Mutations in a minibinder against precorrin-2 dehydrogenase

The target was precorrin-2 dehydrogenase from Selenomonadaceae, possibly a single domain of it: MLYPLNVDLTGQLVIVIGGGRVAERKVVGILATCTDVDVRVIAPAVTEPLRMLADSEQIDWQEGCYTKGILEGAFLVYAATDSPAVNAEVALEANERGILVNVIDDPRASSFQIPSTVRRGEFMLTVSTNGGSPALSRAIRMELEHLYPHSFGEWLECVARLRTELRAQLPNDEQRTEFWRMALRPHILSMVRDGELEKAEVELRNAALDIGAKSSNGSG

The starting minibinder was: MTKEEFDKRLAALIKEDAEADAEYQRVTKSPDKSAANKLRAKELLQIIIRTGHEIPALMREYWASQ

Predicted complex (target, then binder):
Amino acid sequence: MLYPLNVDLTGQLVIVIGGGRVAERKVVGILATCTDVDVRVIAPAVTEPLRMLADSEQIDWQEGCYTKGILEGAFLVYAATDSPAVNAEVALEANERGILVNVIDDPRASSFQIPSTVRRGEFMLTVSTNGGSPALSRAIRMELEHLYPHSFGEWLECVARLRTELRAQLPNDEQRTEFWRMALRPHILSMVRDGELEKAEVELRNAALDIGAKSSNGSG
Amino acid sequence: MTKEEFDKRLAALIKEDAEADAEYQRVTKSPDKSAANKLRAKELLQIIIRTGHEIPALMREYWASQ
Repeated sequence: MLYPLNVDLTGQLVIVIGGGRVAERKVVGILATCTDVDVRVIAPAVTEPLRMLADSEQIDWQEGCYTKGILEGAFLVYAATDSPAVNAEVALEANERGILVNVIDDPRASSFQIPSTVRRGEFMLTVSTNGGSPALSRAIRMELEHLYPHSFGEWLECVARLRTELRAQLPNDEQRTEFWRMALRPHILSMVRDGELEKAEVELRNAALDIGAKSSNGSG
Repeated sequence: MTKEEFDKRLAALIKEDAEADAEYQRVTKSPDKSAANKLRAKELLQIIIRTGHEIPALMREYWASQ
């Protein structure tokens, strides 16, 4: 049974054992989504993309094979070699040190999994079947990509700004709760899905002012 | 930045990211091990990393300033 986590890798060391295409995909996923993460690749050879990342100092490639002891200091470890025996040794050391490990193609030896992910700016959705059906995860992810276009990332930023901007009009928790209810109503979300963010913003701004005005009038 | 400038820049980044990701998957699944194919994979990977950071940054920058 897998427990879902969103992990902040800022300032952490991630070690990838292996330099093939699987290792490359893991490294790309980290670099495309995380900042200030130290990625170290341990392999006798690496793909050309990984070599170029090392040359530009985006990763630390240590040329060589896995030897016990090399995982010290890692927050996460990927065992991504073409040798099941080496991968098993990596998993054993990671477990001894209490380090989270993902072993390629071996969920029983892994202590974490990366779910299917949809990103829309800071807005994120993940799909996991606990390894039961990667095909189902992919199908649902594709459906979520259609249901939640990039305008949802924009909407998240817009609503956060509006909440801050309109704070004086919404001084108490009840009014702020009503604001979020209005921001999430189906009519607004339909406009967001259609890319009509200016209309959605105008309606939400007017609703926030009405919420504030009703409370002020009721007081007065 | 105007809404029109923002929309154009965001759409361009989204398109660039999607095309680079799709082409990267095709290139890395290909049995072609030529120097040209390896260089192409590297170029696409750098695009994916850059767009991954630029899209959320652009959204945040524009909407925070409105």

All structures and binding effects here, however plausible, were computed rather than measured.

The K29M/L45G mutant's predicted affinity sank below that of the starting design. On the binder, L45 in helix 2 had rested against target V28 and L53, while K29 in helix 1 only grazed target R21. The mutant could not be placed reliably on the target. Glycine may have cost both hydrophobic contact and helix stability, but neither mutation was tested alone.

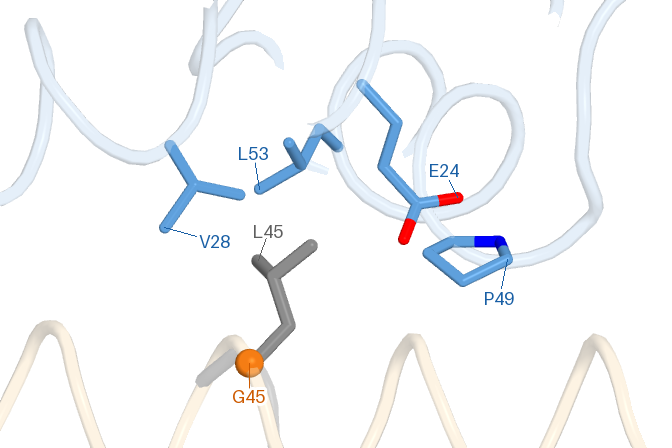
L45G overlaid on the earlier pose, with the old side chain gray, the new residue orange, and target E24, V28, P49 and L53 blue. Each close-up shows one of several predicted models, with close polar atoms joined by dashes; a bond that most other predictions lack is treated as absent in the text.

K3D was predicted to destabilize the complex. K3, near the start of the binder's helix 1, had lain against target E198, and with aspartate there no convincing binding mode emerged. Putting a negative charge beside a glutamate plausibly turned attraction into repulsion.

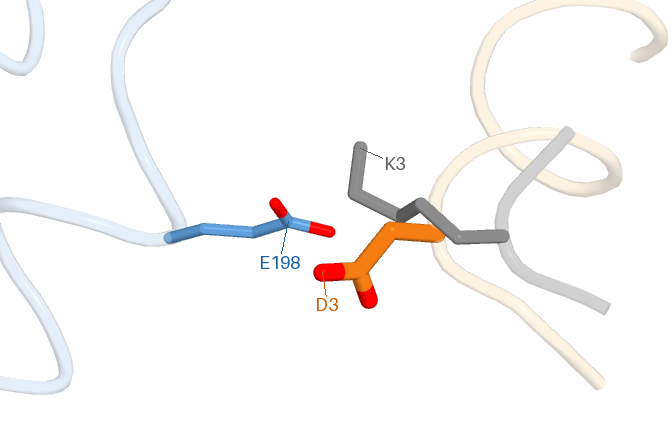
K3D overlaid on the earlier pose, beside target E198.

What V27E/H53K produced was weaker predicted binding. Binder V27 had no consistent partner, but H53 in helix 2 had hydrogen-bonded to the backbone of target L31 and touched A32 and C34. The mutant's placement was uncertain. A flexible lysine may be a poor substitute for that compact ring, although V27E could also have contributed.

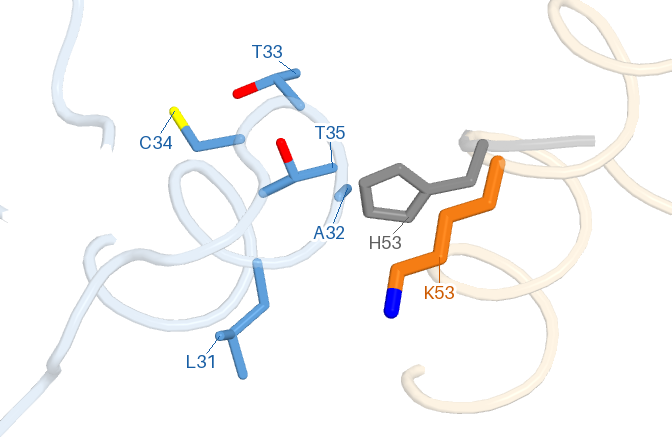
H53K overlaid on the earlier pose, near target L31, A32, T33 and C34.

With K3G, computed affinity fell below the starting level, and no dependable pose was found. Glycine carries no charge, so repulsion could not explain both results at binder position 3. Their likelier common cause was losing the lysine next to target E198.

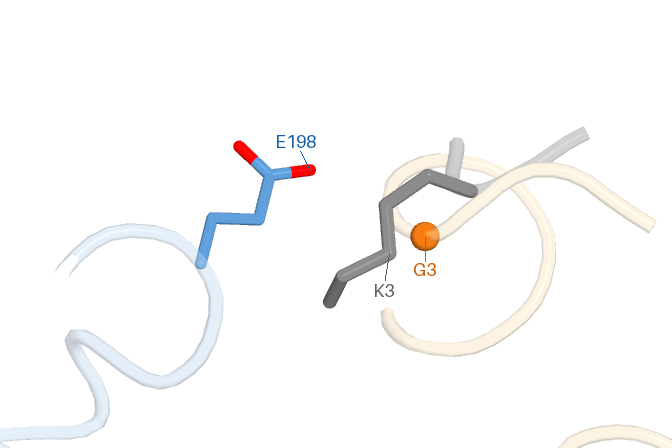
K3G overlaid on the earlier pose, beside target E198.

The modelled outcome of G52W was a less stable complex. G52 in the binder's helix 2 had just brushed target A32, so there may have been too little room for tryptophan. The mutant had no trustworthy pose in which to check for a clash.

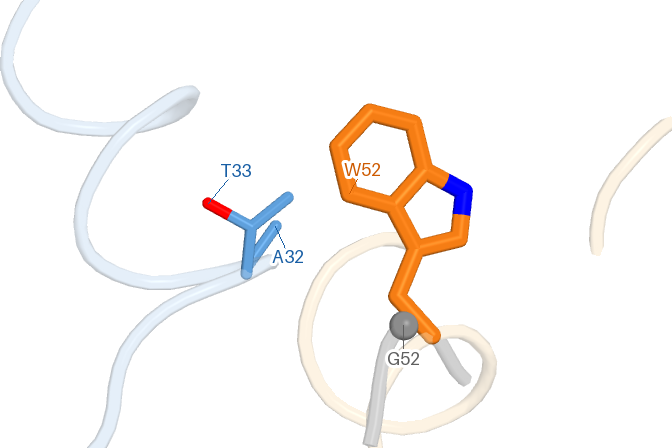
G52W overlaid on the earlier pose, near target A32 and T33.

F6Y gave tighter predicted binding and became the best design so far. The phenylalanine in the binder's helix 1 had leaned on target E154. Tyrosine kept that contact and added a hydrogen bond to the same residue, a likely benefit of offering a hydroxyl to an acidic neighbor.

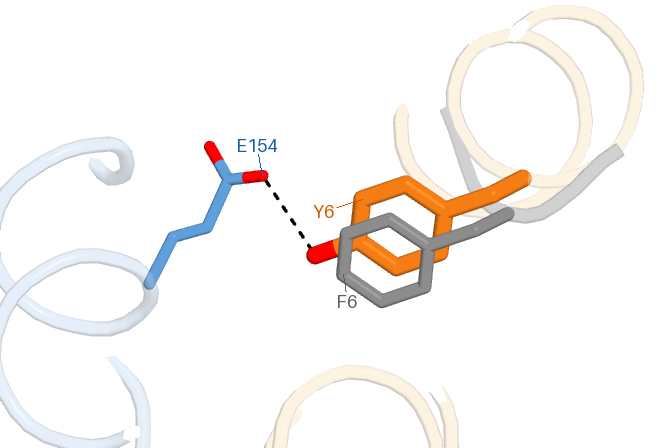
F6Y beside target E154.

Adding K38E raised the expected affinity far above that of the best design so far, and it was carried forward. Binder K38 in helix 2 had touched target E48 at the start but had no steady partner in the F6Y design. Glutamate formed a salt bridge with target R21 and a hydrogen bond to the E48 backbone. The charge reversal apparently suited the nearby arginine.

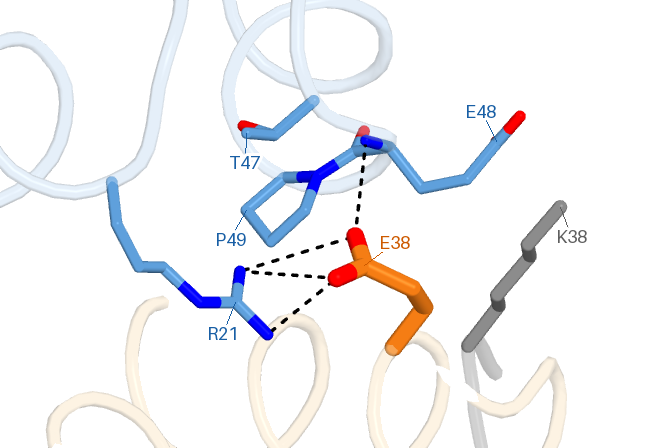
K38E among target R21, T47, E48 and P49.

I49Y/W63V was computed to destabilize the complex severely, leaving no reliable pose. In the binder's helix 2, I49 had contacted target L31, while W63 had covered target E154, E157, C158 and L197 and made a backbone hydrogen bond with R161. Valine probably covered too little of that patch, and tyrosine may have crowded L31, but their effects could not be separated.

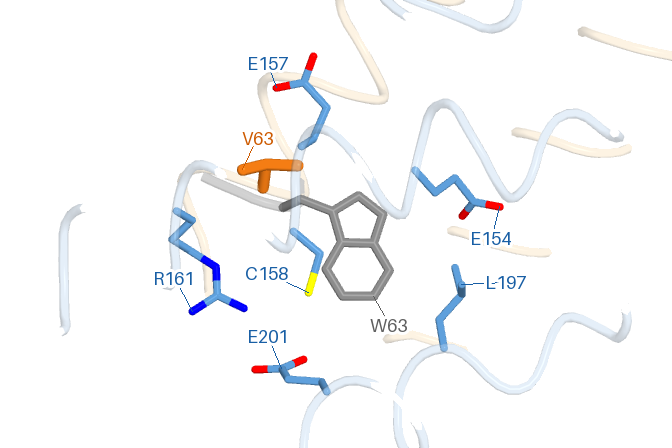
W63V overlaid on the earlier pose, near target E154, E157, C158, R161 and L197.

What T28I produced was essentially unaltered predicted binding, and it was not kept. T28 in the binder's helix 1 had touched target R21 and made a backbone hydrogen bond with R25. Isoleucine lay against both arginines, and binder Y24 gained packing with target E24. The added packing may have roughly offset the lost hydrogen bond.

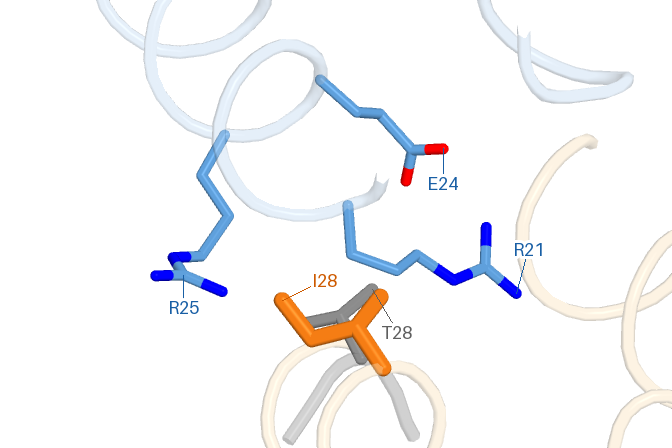
T28I beside target R21, E24 and R25.

The N37D/A41Y mutant's predicted affinity dropped below that of the best design so far. Both helix 2 positions had only skimmed the target. D37 found no steady partner, while Y41 settled against target R21 and P49. Binder K42 and L45 gained contacts, but binder T28 lost target R21, and E38 lost its hydrogen bond to the target's E48 backbone. The bulky ring may have disturbed its neighbors, though it was not tested alone.

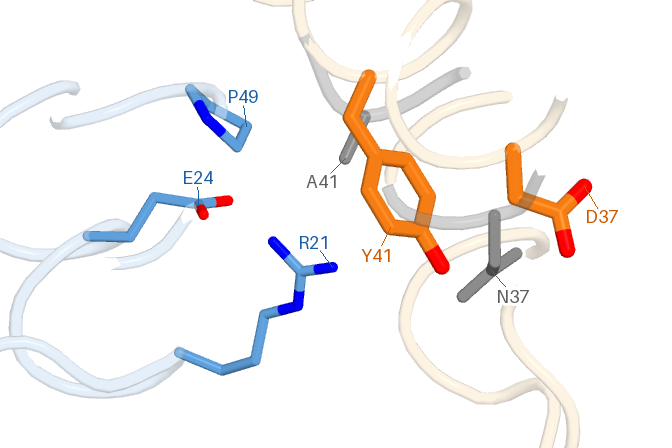
A41Y and N37D near target R21, E24 and P49.

K29D/K42Y greatly stabilized the modelled complex, and both mutations joined the best design so far. Binder K29 had barely reached target R25, whereas D29 formed a salt bridge with it. In helix 2, Y42 kept the lysine's contacts with target P49 and M52 and added L53. Binder T28 also gained a hydrogen bond to R25, and binder E38 and L39 picked up P49 and M52, respectively. Against that, E38 lost its backbone bond to target E48, and binder Q46 lost M52. Charge pairing and broader hydrophobic coverage could both have helped.

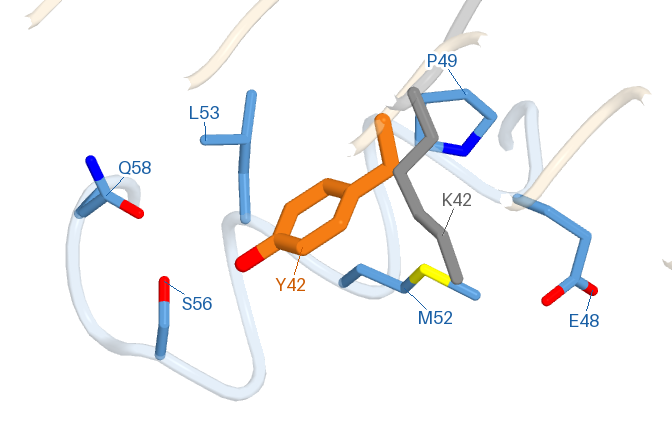
K42Y among target E48, P49, M52 and L53.

Y6N/T28D produced weaker predicted binding. Binder N6 hardly reached target E154, giving up the tyrosine's packing and hydrogen bond. Binder D28 made a salt bridge with target R25 but sat close to the like-charged E24. Elsewhere, binder K33 gained contact with target R21, and L45 lost target L53. Either the missing ring or the acidic neighbor could have outweighed the new bridge.

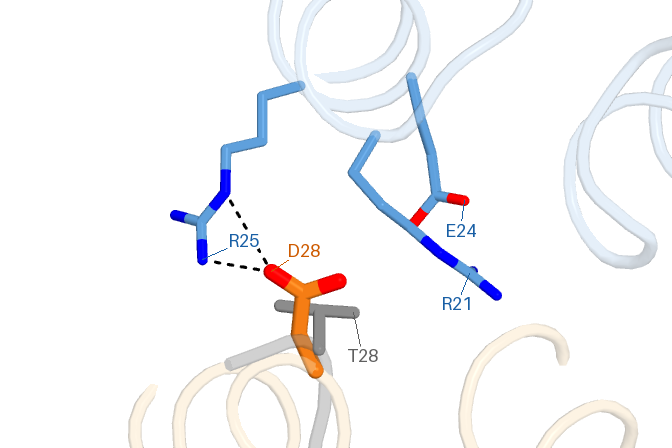
T28D beside target R21, E24 and R25.

The Y42D mutant's computed affinity fell below that of the best design so far. Aspartate still touched target P49 and M52 but missed L53. Binder E38 regained its backbone bond to target E48 while losing P49, and binder L39 lost M52. This single change suggested that the hydrophobic patch preferred a large ring to a short, charged side chain.

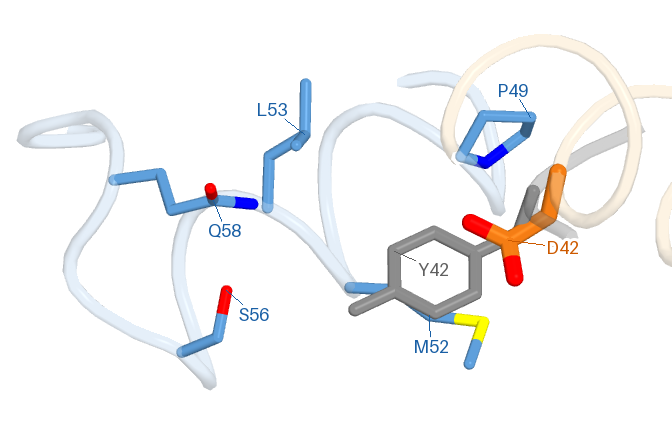
Y42D near target P49, M52 and L53.

The predicted outcome of E38L was a destabilized complex. Leucine stayed against target E48 but lost P49 and the salt bridge with R21, and binder L45 slipped off target L53. With both lysine and leucine ranking below glutamate here, the negative charge was probably what mattered.

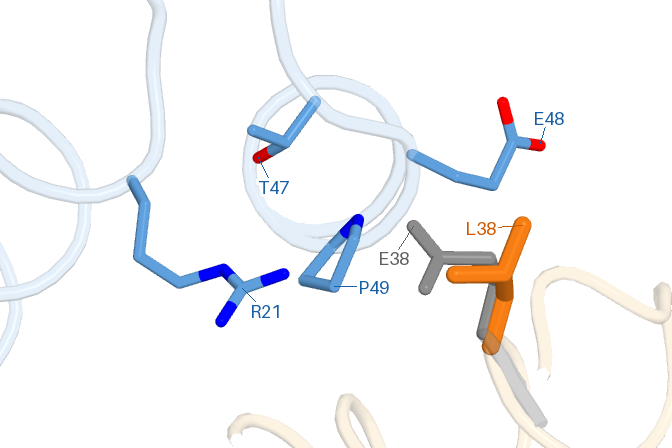
E38L among target R21, T47, E48 and P49.

What T28E/A41V produced was weaker computed binding. Binder E28 bridged to target R21, but it lost threonine's hydrogen bond to R25 and approached the acidic E24. V41 sat more firmly on target P49, while binder D29 lost its salt bridge with R25 and L45 lost target L53. Both acids tried at position 28 thus landed near E24 in poorer designs, although each came with a second mutation.

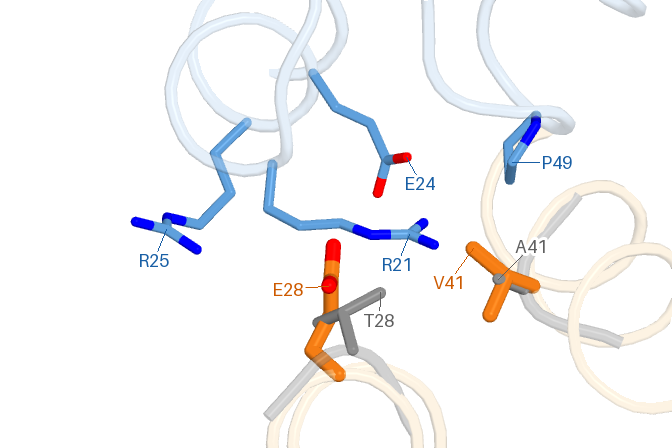
T28E and A41V near target R21, E24, R25 and P49.

The L45A mutant's predicted affinity stayed about level with the best design so far, and leucine was retained. Alanine kept target V28 and lost L53, while binder Q25 gained a backbone hydrogen bond with target R25. Leucine's bulk seemed dispensable here, perhaps because Y42 also covered L53. The earlier K29M/L45G loss might therefore have reflected glycine's flexibility, the absence of Y42, or K29M.

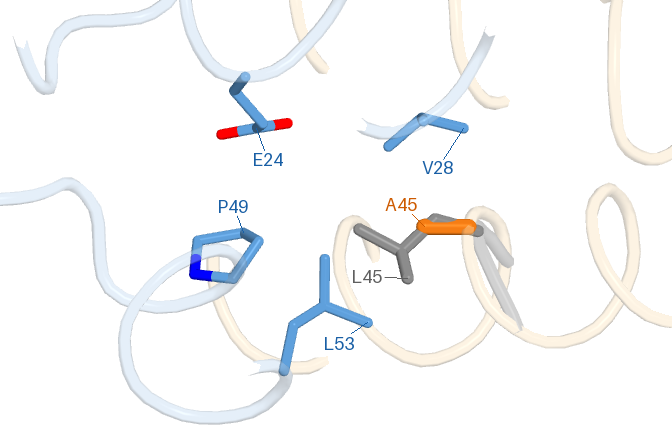
L45A near target E24, V28, P49 and L53.

L45A/W63Y left the complex's modelled stability about unchanged and was not adopted. A45 and Q25 behaved as before. Binder Y63 lost target L197 but kept E154, E157, C158 and the backbone hydrogen bond with R161, so a smaller aromatic ring appeared sufficient.

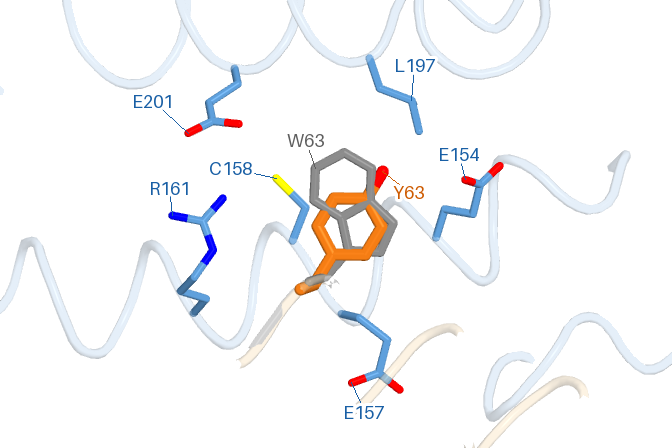
W63Y among target E154, E157, C158, R161 and L197.

The best design overall carried F6Y/K29D/K38E/K42Y and was predicted to bind far better than the start: MTKEEYDKRLAALIKEDAEADAEYQRVTDSPDKSAANELRAYELLQIIIRTGHEIPALMREYWASQ

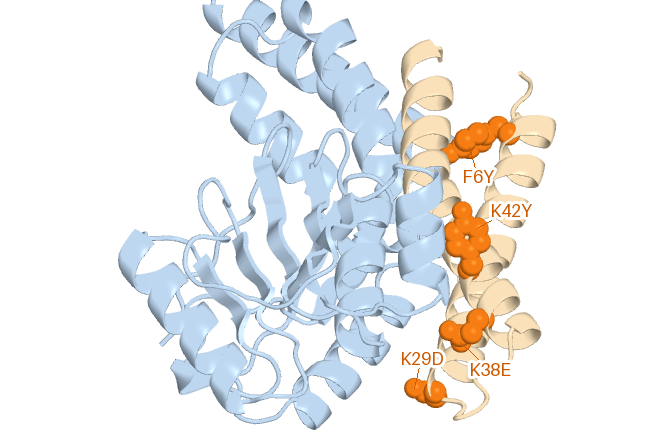
The final complex, with the target pale blue, the binder pale orange, and side chains that differ from the start as orange spheres.

Overall, the predictions favored a binder that met target R21 and R25 with acids at positions 38 and 29, with the clearer evidence for E38. They favored tyrosine at 42 over the target's P49, M52 and L53 patch, tyrosine at 6 to hydrogen-bond with target E154, and lysine at 3 beside target E198. Binder position 63 accepted tryptophan or tyrosine, 45 leucine or alanine, and 28 threonine or isoleucine.

The predictions argued against tryptophan in place of binder G52, aspartate at 42, and removing the charges of K3 or E38. On the weaker evidence of paired mutations, they also favored keeping I49 and H53 against the target's L31 region, and avoiding acids at 28, enlargement at 41, glycine at 45 and valine at 63.